The target is a YqgE/AlgH family protein from Verrucomicrobiales.

Target sequence: MQNSPDSPIHLEGQLLIADPSLREGIFNKSVILLAEHSGEQGAYGLILNHPTGQTVGDLLNSEEFSVLSHIPVHLGGPVGQEHLTFVAFWIDSTNPDPMQQLRFATRISAQDAITRTQQPGTLVRAFTGYSGWTEGQLENELRHQSWIPTLPSADLLAHRHEKNLWGELLRNISPYHQILAEAPDDIYSN

Starting minibinder sequence: VYRLRGFTAARLERILGIPIPPENGELIVRFDYRDYDPTIRIRPIREDPDGDPEYEVILVREERPR

Computed backbone of the complex, before any changes:
Amino acid sequence: MQNSPDSPIHLEGQLLIADPSLREGIFNKSVILLAEHSGEQGAYGLILNHPTGQTVGDLLNSEEFSVLSHIPVHLGGPVGQEHLTFVAFWIDSTNPDPMQQLRFATRISAQDAITRTQQPGTLVRAFTGYSGWTEGQLENELRHQSWIPTLPSADLLAHRHEKNLWGELLRNISPYHQILAEAPDDIYSN
Amino acid sequence: VYRLRGFTAARLERILGIPIPPENGELIVRFDYRDYDPTIRIRPIREDPDGDPEYEVILVREERPR
């Protein structure tokens, strides 16, 4: 969705695709779910495509949570990496706008995650850490074109290839971005 | 501005949906994105005269005047 200069930027619920200029650190080729975006409290997001190599079972040693044990854990960001959190995704097919049918709930309890993972059509994801922006920080980064916002699609739930999520989303933005997505890993030397 | 190399004509034709000429001339493609008009500039480079043609791709973002 294109933002106009006469209105505030409202990006809660959107994905932030890291611009290829973000070549260093945890945000290189990242896709962030922007779960909260407030002018007074900044922003809160979770990197969707950075697996840790662990599962929930590796972190929660309890029969109570065995239903969750196979869920892969992703690194949601650099802040609070010792905390495991859950997010549920589902499709609200009663919404007539297909671009607004994807729903999510962040920071749900492990008990709520157990309940929701047993609901057909619901995907539960697990994260350690999160991505945070202070007041004005995300807006400044958007002004410097560090992130490309896009609406999430329903295929985020079912068939996204985690290793190539960044490239797949970039390809859908424009031919300009498709060329960037297909450049070798060292895009300045390509 | 990004300056990229290593693209073949076939790869660029797949991305752009138009033929990429192998000889002289710069192909320029413009499109809308948000508050600027990104462009793709494509020209052949001759790194290996005996090999397949390679292309330099220059990606430019220009803010719309407003």

Every structure and every effect on binding described here comes from computation, not from experiment.

Relative to the starting design, Y2->F + F7->L makes the predicted interaction with the target weaker. The binder's Y2 hydrogen-bonds to target D19 and the backbone of S21, while its F7 rests against target I179. Phenylalanine lacks the tyrosine hydroxyl, a plausible cause, but the variant cannot be placed reliably on the target and either replacement could be responsible. Both are dropped.

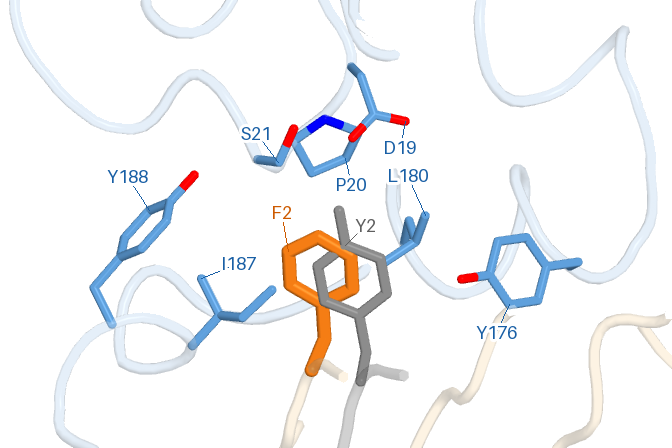
Y2->F near target D19, S21, L180, I187 and Y188, with the old side chain gray, the new one orange and target residues blue. Throughout, dashed lines are the polar contacts of just the one model drawn; the discussion ignores those that don't recur across predictions.

Against the target, the P38->H + E56->I variant is predicted to perform better than the starting design. Histidine lies against target Y176, as proline did, and position 56 makes no lasting contact in either form, so the contacts do not explain the gain. Both sites are in strands, which the new residues may suit better. The pair is carried forward.

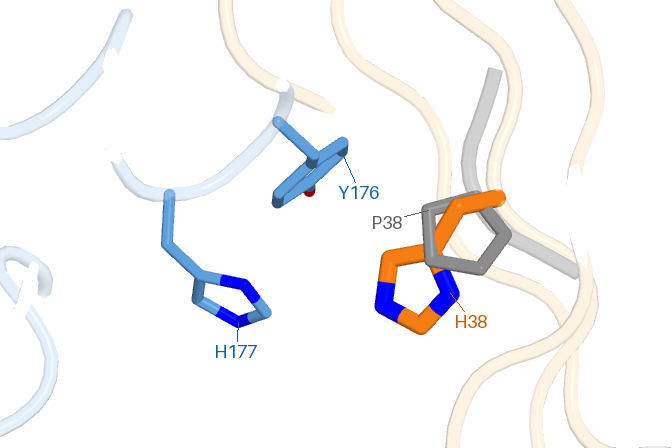
P38->H beside target Y176 and H177.

With R34->Q in place, the binder is expected to match the best design so far. This loop residue still touches target P149 and adds a hydrogen bond to its backbone. The bond brings no evident benefit, perhaps because it only replaces one to water. R34 stays.

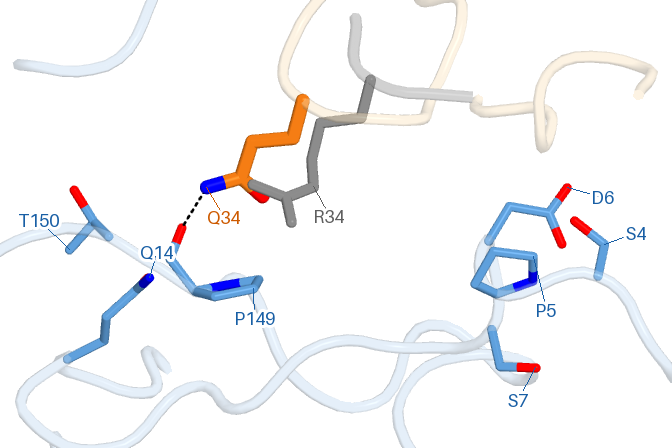
R34->Q near target Q14, P149 and T150.

Relative to the best design so far, H38->W + V60->I makes the modelled interaction much weaker. Binder H38 sits against target Y176, which V60 only grazes. Tryptophan may be too bulky here, although no dependable model of the complex emerges to show it. Neither replacement is kept.

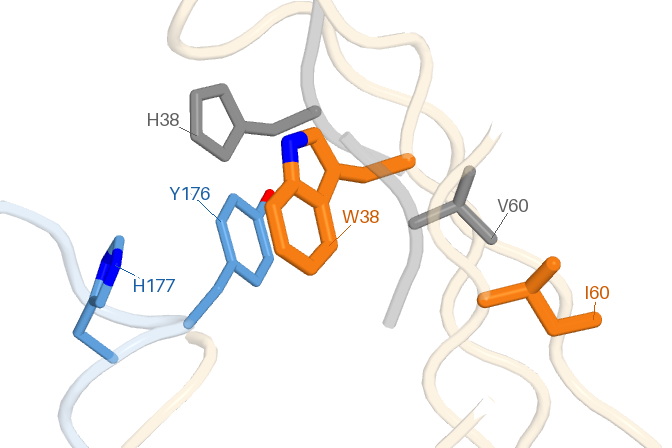
H38->W + V60->I with target Y176 and H177.

The R11->Q + F31->Y + Y33->D variant is predicted to perform worse than the best design so far. Beforehand, the binder's helical R11 hydrogen-bonds to the backbone of target E182. On the second strand, F31 covers target S174 and Y176, and Y33 covers target I173 and H177. Exchanging a packed ring for a short, charged aspartate is probably costly, but the new binding geometry is uncertain and the three effects cannot be separated. The variant is set aside.

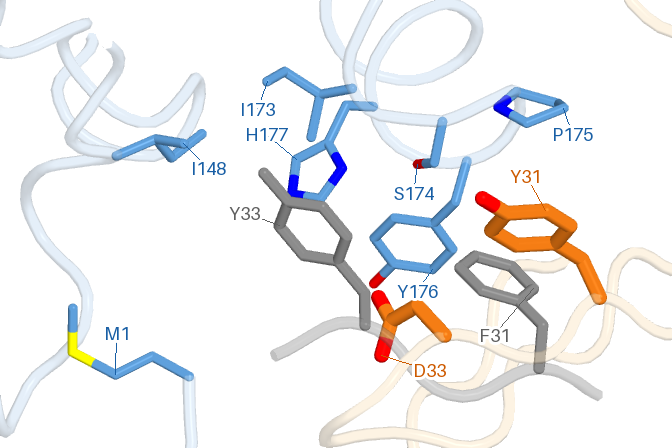
F31->Y + Y33->D near target I173, S174, Y176 and H177.

With R34->Y in place, the binder is predicted to outperform the best design so far by a wide margin. Tyrosine keeps the contact with target P149 and also reaches target Q14, through both packing and a hydrogen bond. Nearby, binder Y33 gains a hydrogen bond to target T150, while binder Y36 leaves target Q145. A broad ring with a polar tip seems to fit this site as neither arginine nor glutamine does. Y34 is adopted.

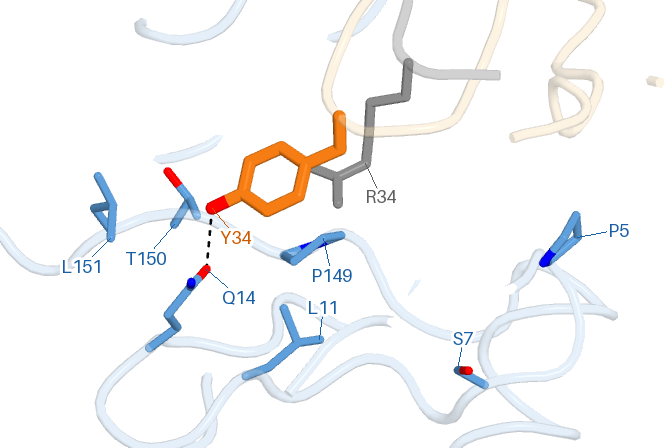
R34->Y among target L11, Q14, P149 and T150.

Relative to the best design so far, F31->I + R61->T + E63->R makes the computed interaction stronger. I31 stays on target S174 and Y176, exchanging H177 for P175. On the fourth strand, T61 gives up a salt bridge to target D19 and some hydrogen bonding to Q145, but retains its backbone bond to Q145 and gains a bond to Y176. R63 merely brushes the target around E139 and R143. The β-branched residues may favor their strands and fit well around target Y176, though no single replacement can be credited. All three are kept.

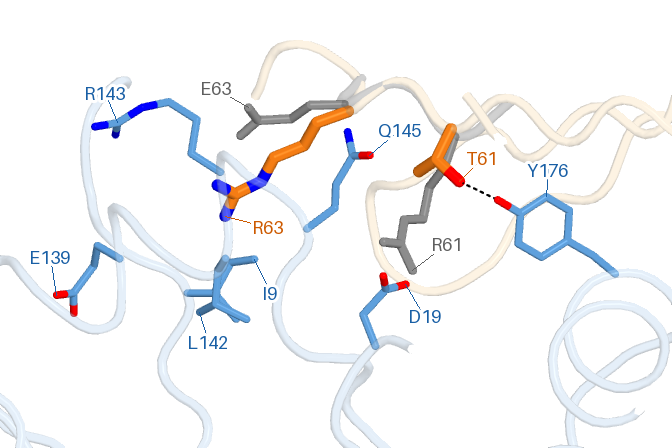
R61->T + E63->R with target D19, E139, R143, Q145 and Y176.

Against the target, the Y34->R + T61->R variant is expected to perform far worse than the best design so far. R61 recovers the salt bridge to target D19 but loses the bond to Y176, and R34 forfeits target L11 and Q14. Binder Y2, R11 and L16 also lose contacts. The salt bridge apparently cannot repay these losses, so Y34 and T61 remain.

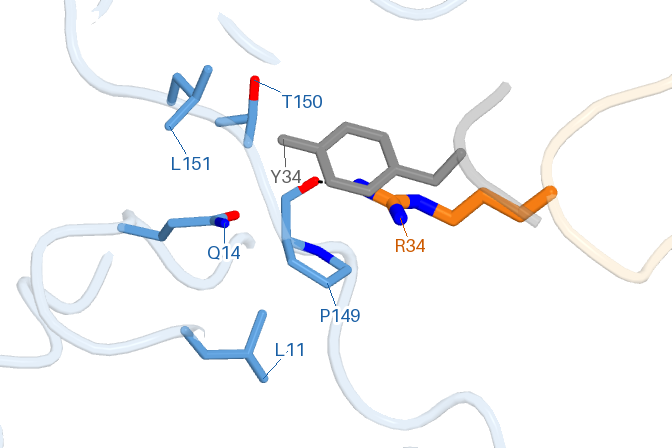
Y34->R near target L11, Q14 and P149.

With D35->M + H38->F + L59->M in place, the binder falls far short of the best design so far in predicted binding. Each position keeps its target partners: I9 for 35, Y176 and H177 for 38, and Y176, I179 and L180 for 59. Binder I40 slips off target P175, while binder Y36 regains target Q145. These small shifts do not account for so large a decline. The variant is discarded.

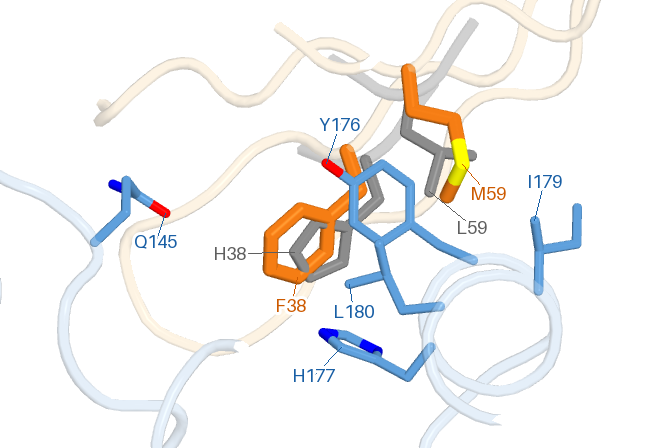
H38->F + L59->M beside target Y176, H177, I179 and L180.

Relative to the best design so far, Y2->R + R63->K weakens the predicted interaction. R2 forms a salt bridge with target D19 and still touches L180, but abandons S21, I187 and Y188. Position 63 stays marginal, and a few contacts shift elsewhere. Charge pairing seems a poor substitute for tyrosine's combination of packing and hydrogen bonding. Neither replacement is retained.

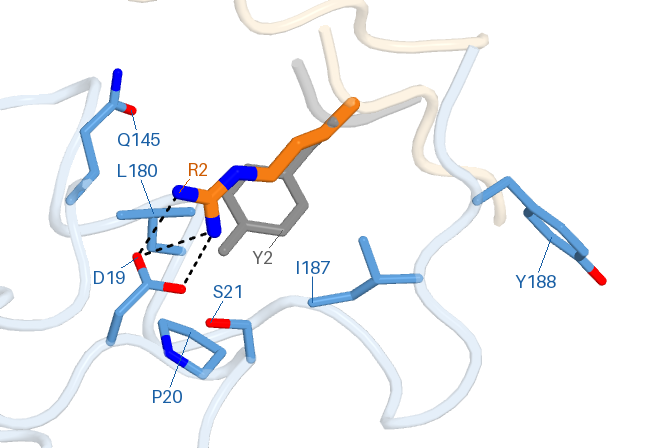
Y2->R among target D19, S21, L180, I187 and Y188.

The R5->Y + R66->K variant is computed to perform much worse than the best design so far. In its loop, Y5 settles on target A183 and I187, where arginine only skimmed P184, while K66 loses a hydrogen bond to the backbone of target S7. Binder R3 now takes over target D19 and L180 from binder Y2, suggesting that the new packing comes at the price of a displaced first strand. The pair is dropped.

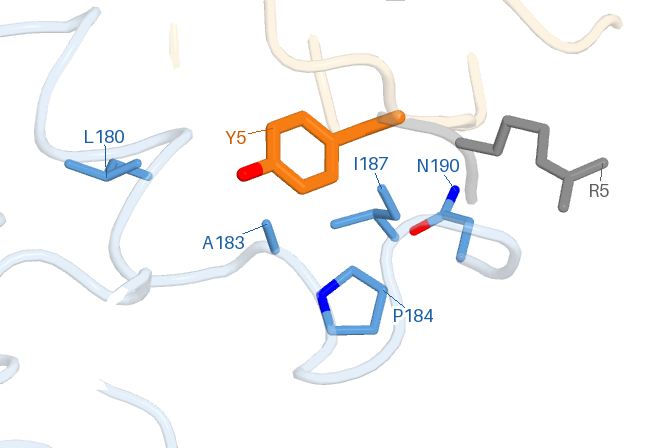
R5->Y near target A183, P184 and I187.

With V60->T in place, the binder roughly matches the best design so far in predicted binding. Both similarly shaped side chains make only glancing contact with target Y176. The salt bridge from binder R14 to target E182 disappears without apparent cost. V60 stays.

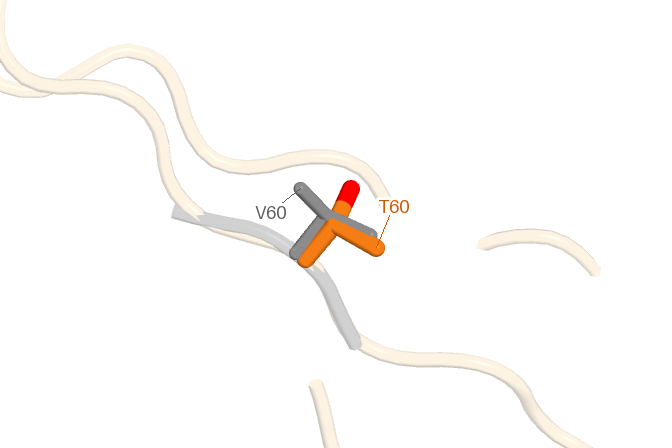
V60->T, with no target residue close enough to be drawn.

Relative to the best design so far, Y33->D alone makes the modelled interaction far weaker. The tyrosine lies on target I173 and H177 and hydrogen-bonds to T150 and the backbone of P149. Aspartate probably cannot span these partners and would bring charge to a partly nonpolar patch, though its own contacts cannot be assigned with confidence. Y33 is retained.

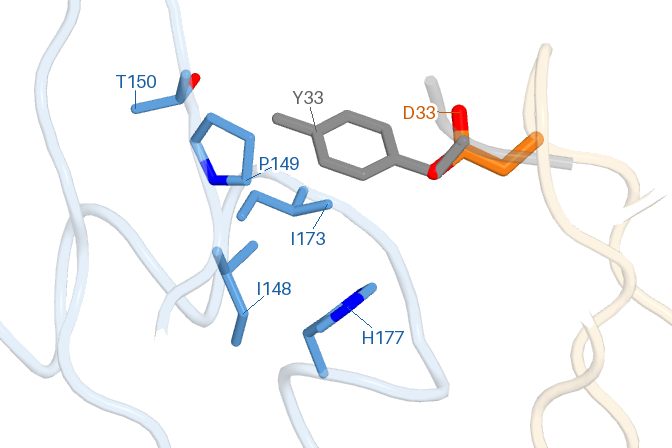
Y33->D with target P149, T150, I173 and H177.

Against the target, the Y33->W + R63->Q + R66->M variant is predicted to perform far worse than the best design so far. Tryptophan contacts target I148, P149, I173 and H177 but makes none of the tyrosine's hydrogen bonds, and binder Y34 loses its packing against target L11 and Q14. Q63 and M66 have no stable partners. The larger ring may disturb its neighbor, although the other replacements could contribute. None is kept.

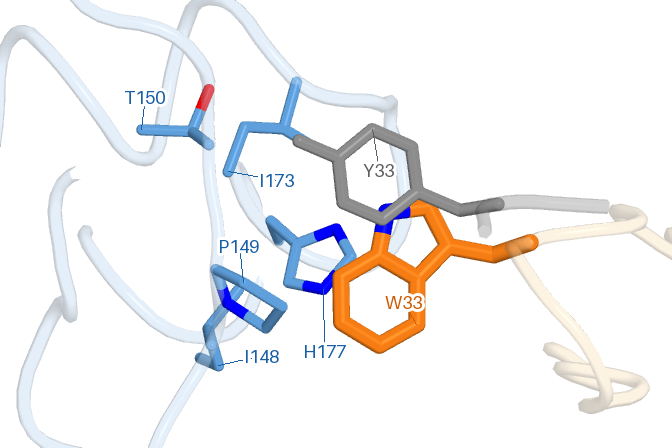
Y33->W among target I148, P149, T150, I173 and H177.

With R14->L in place, the binder is expected to be on par with the best design so far. This helix position loses its salt bridge to target E182 and finds no other partner. As with V60->T, the bridge appears dispensable, perhaps because water competes for both charges. R14 stays.

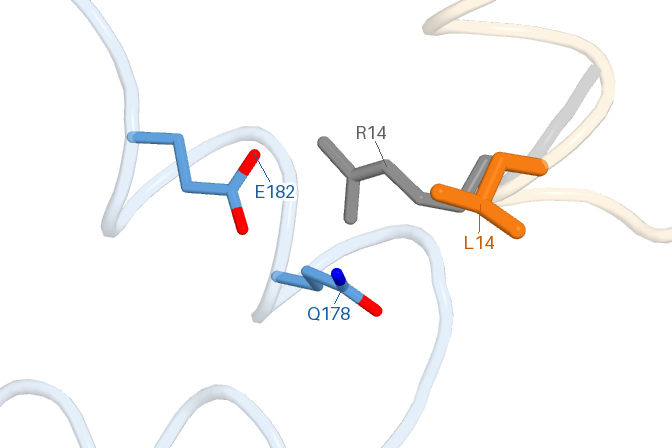
R14->L near target Q178 and E182.

Relative to the best design so far, F7->I + L12->E + T39->E makes the predicted interaction much weaker. Binder F7 leans on target I179, while L12 and T39 lie at the fringes of target I179 and Y176, respectively. Removing a ring and adding charges near this hydrophobic surface may harm the interface or the binder's fold, but the bound arrangement is too uncertain to tell. The variant is rejected.

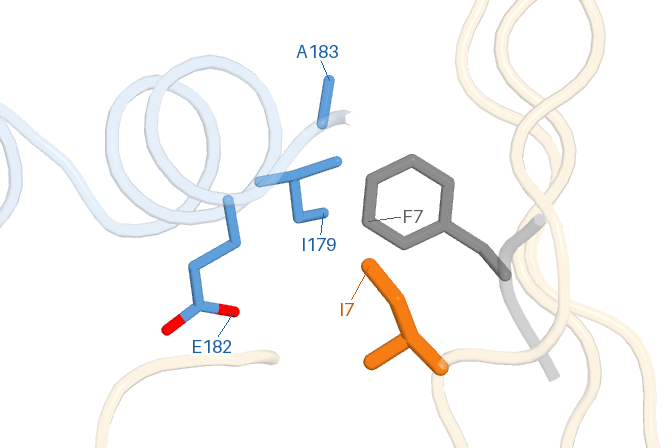
F7->I near target I179, E182 and A183.

The best design overall carries F31->I + R34->Y + P38->H + E56->I + R61->T + E63->R. It is predicted to bind far better than the starting design, and its interface is modelled with confidence.

Final sequence: VYRLRGFTAARLERILGIPIPPENGELIVRIDYYDYDHTIRIRPIREDPDGDPEYIVILVTERRPR

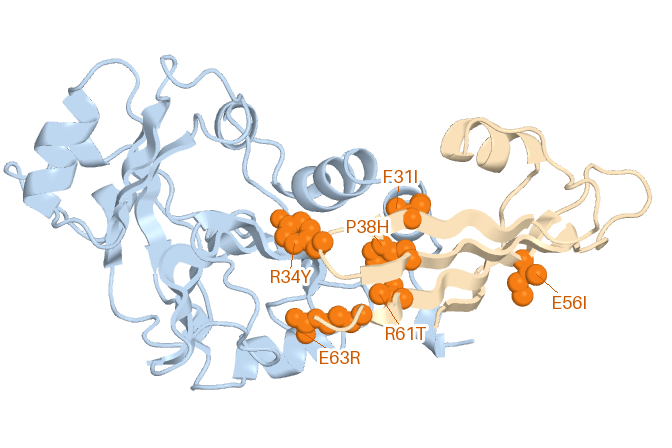
The final complex, with the target pale blue, the binder pale orange and side chains that differ from the start as orange spheres.

The predictions favor a binder that covers target P175, Y176, I179 and L180 with nonpolar side chains, here F7, I15, L16, I31, I40, V57 and L59. Around this core they favor tyrosines that both pack and hydrogen-bond: binder Y2 at target D19, S21 and I187, binder Y33 at target P149, T150 and I173, and binder Y34 at target Q14 and P149. The evidence is clearest for positions 33 and 34, each of which was changed alone. Beside target Y176, the predictions prefer binder I31, H38 and T61, although each arrived together with other replacements.

The predictions disfavor removing those tyrosines, even in exchange for a salt bridge or a larger ring. Less certainly, they disfavor larger aromatics at binder position 38, tyrosine at 5, and acidic residues at 12 and 39. Binder positions 14 and 60 tolerate the replacements tried, and an added polar contact seems most useful when packing comes with it.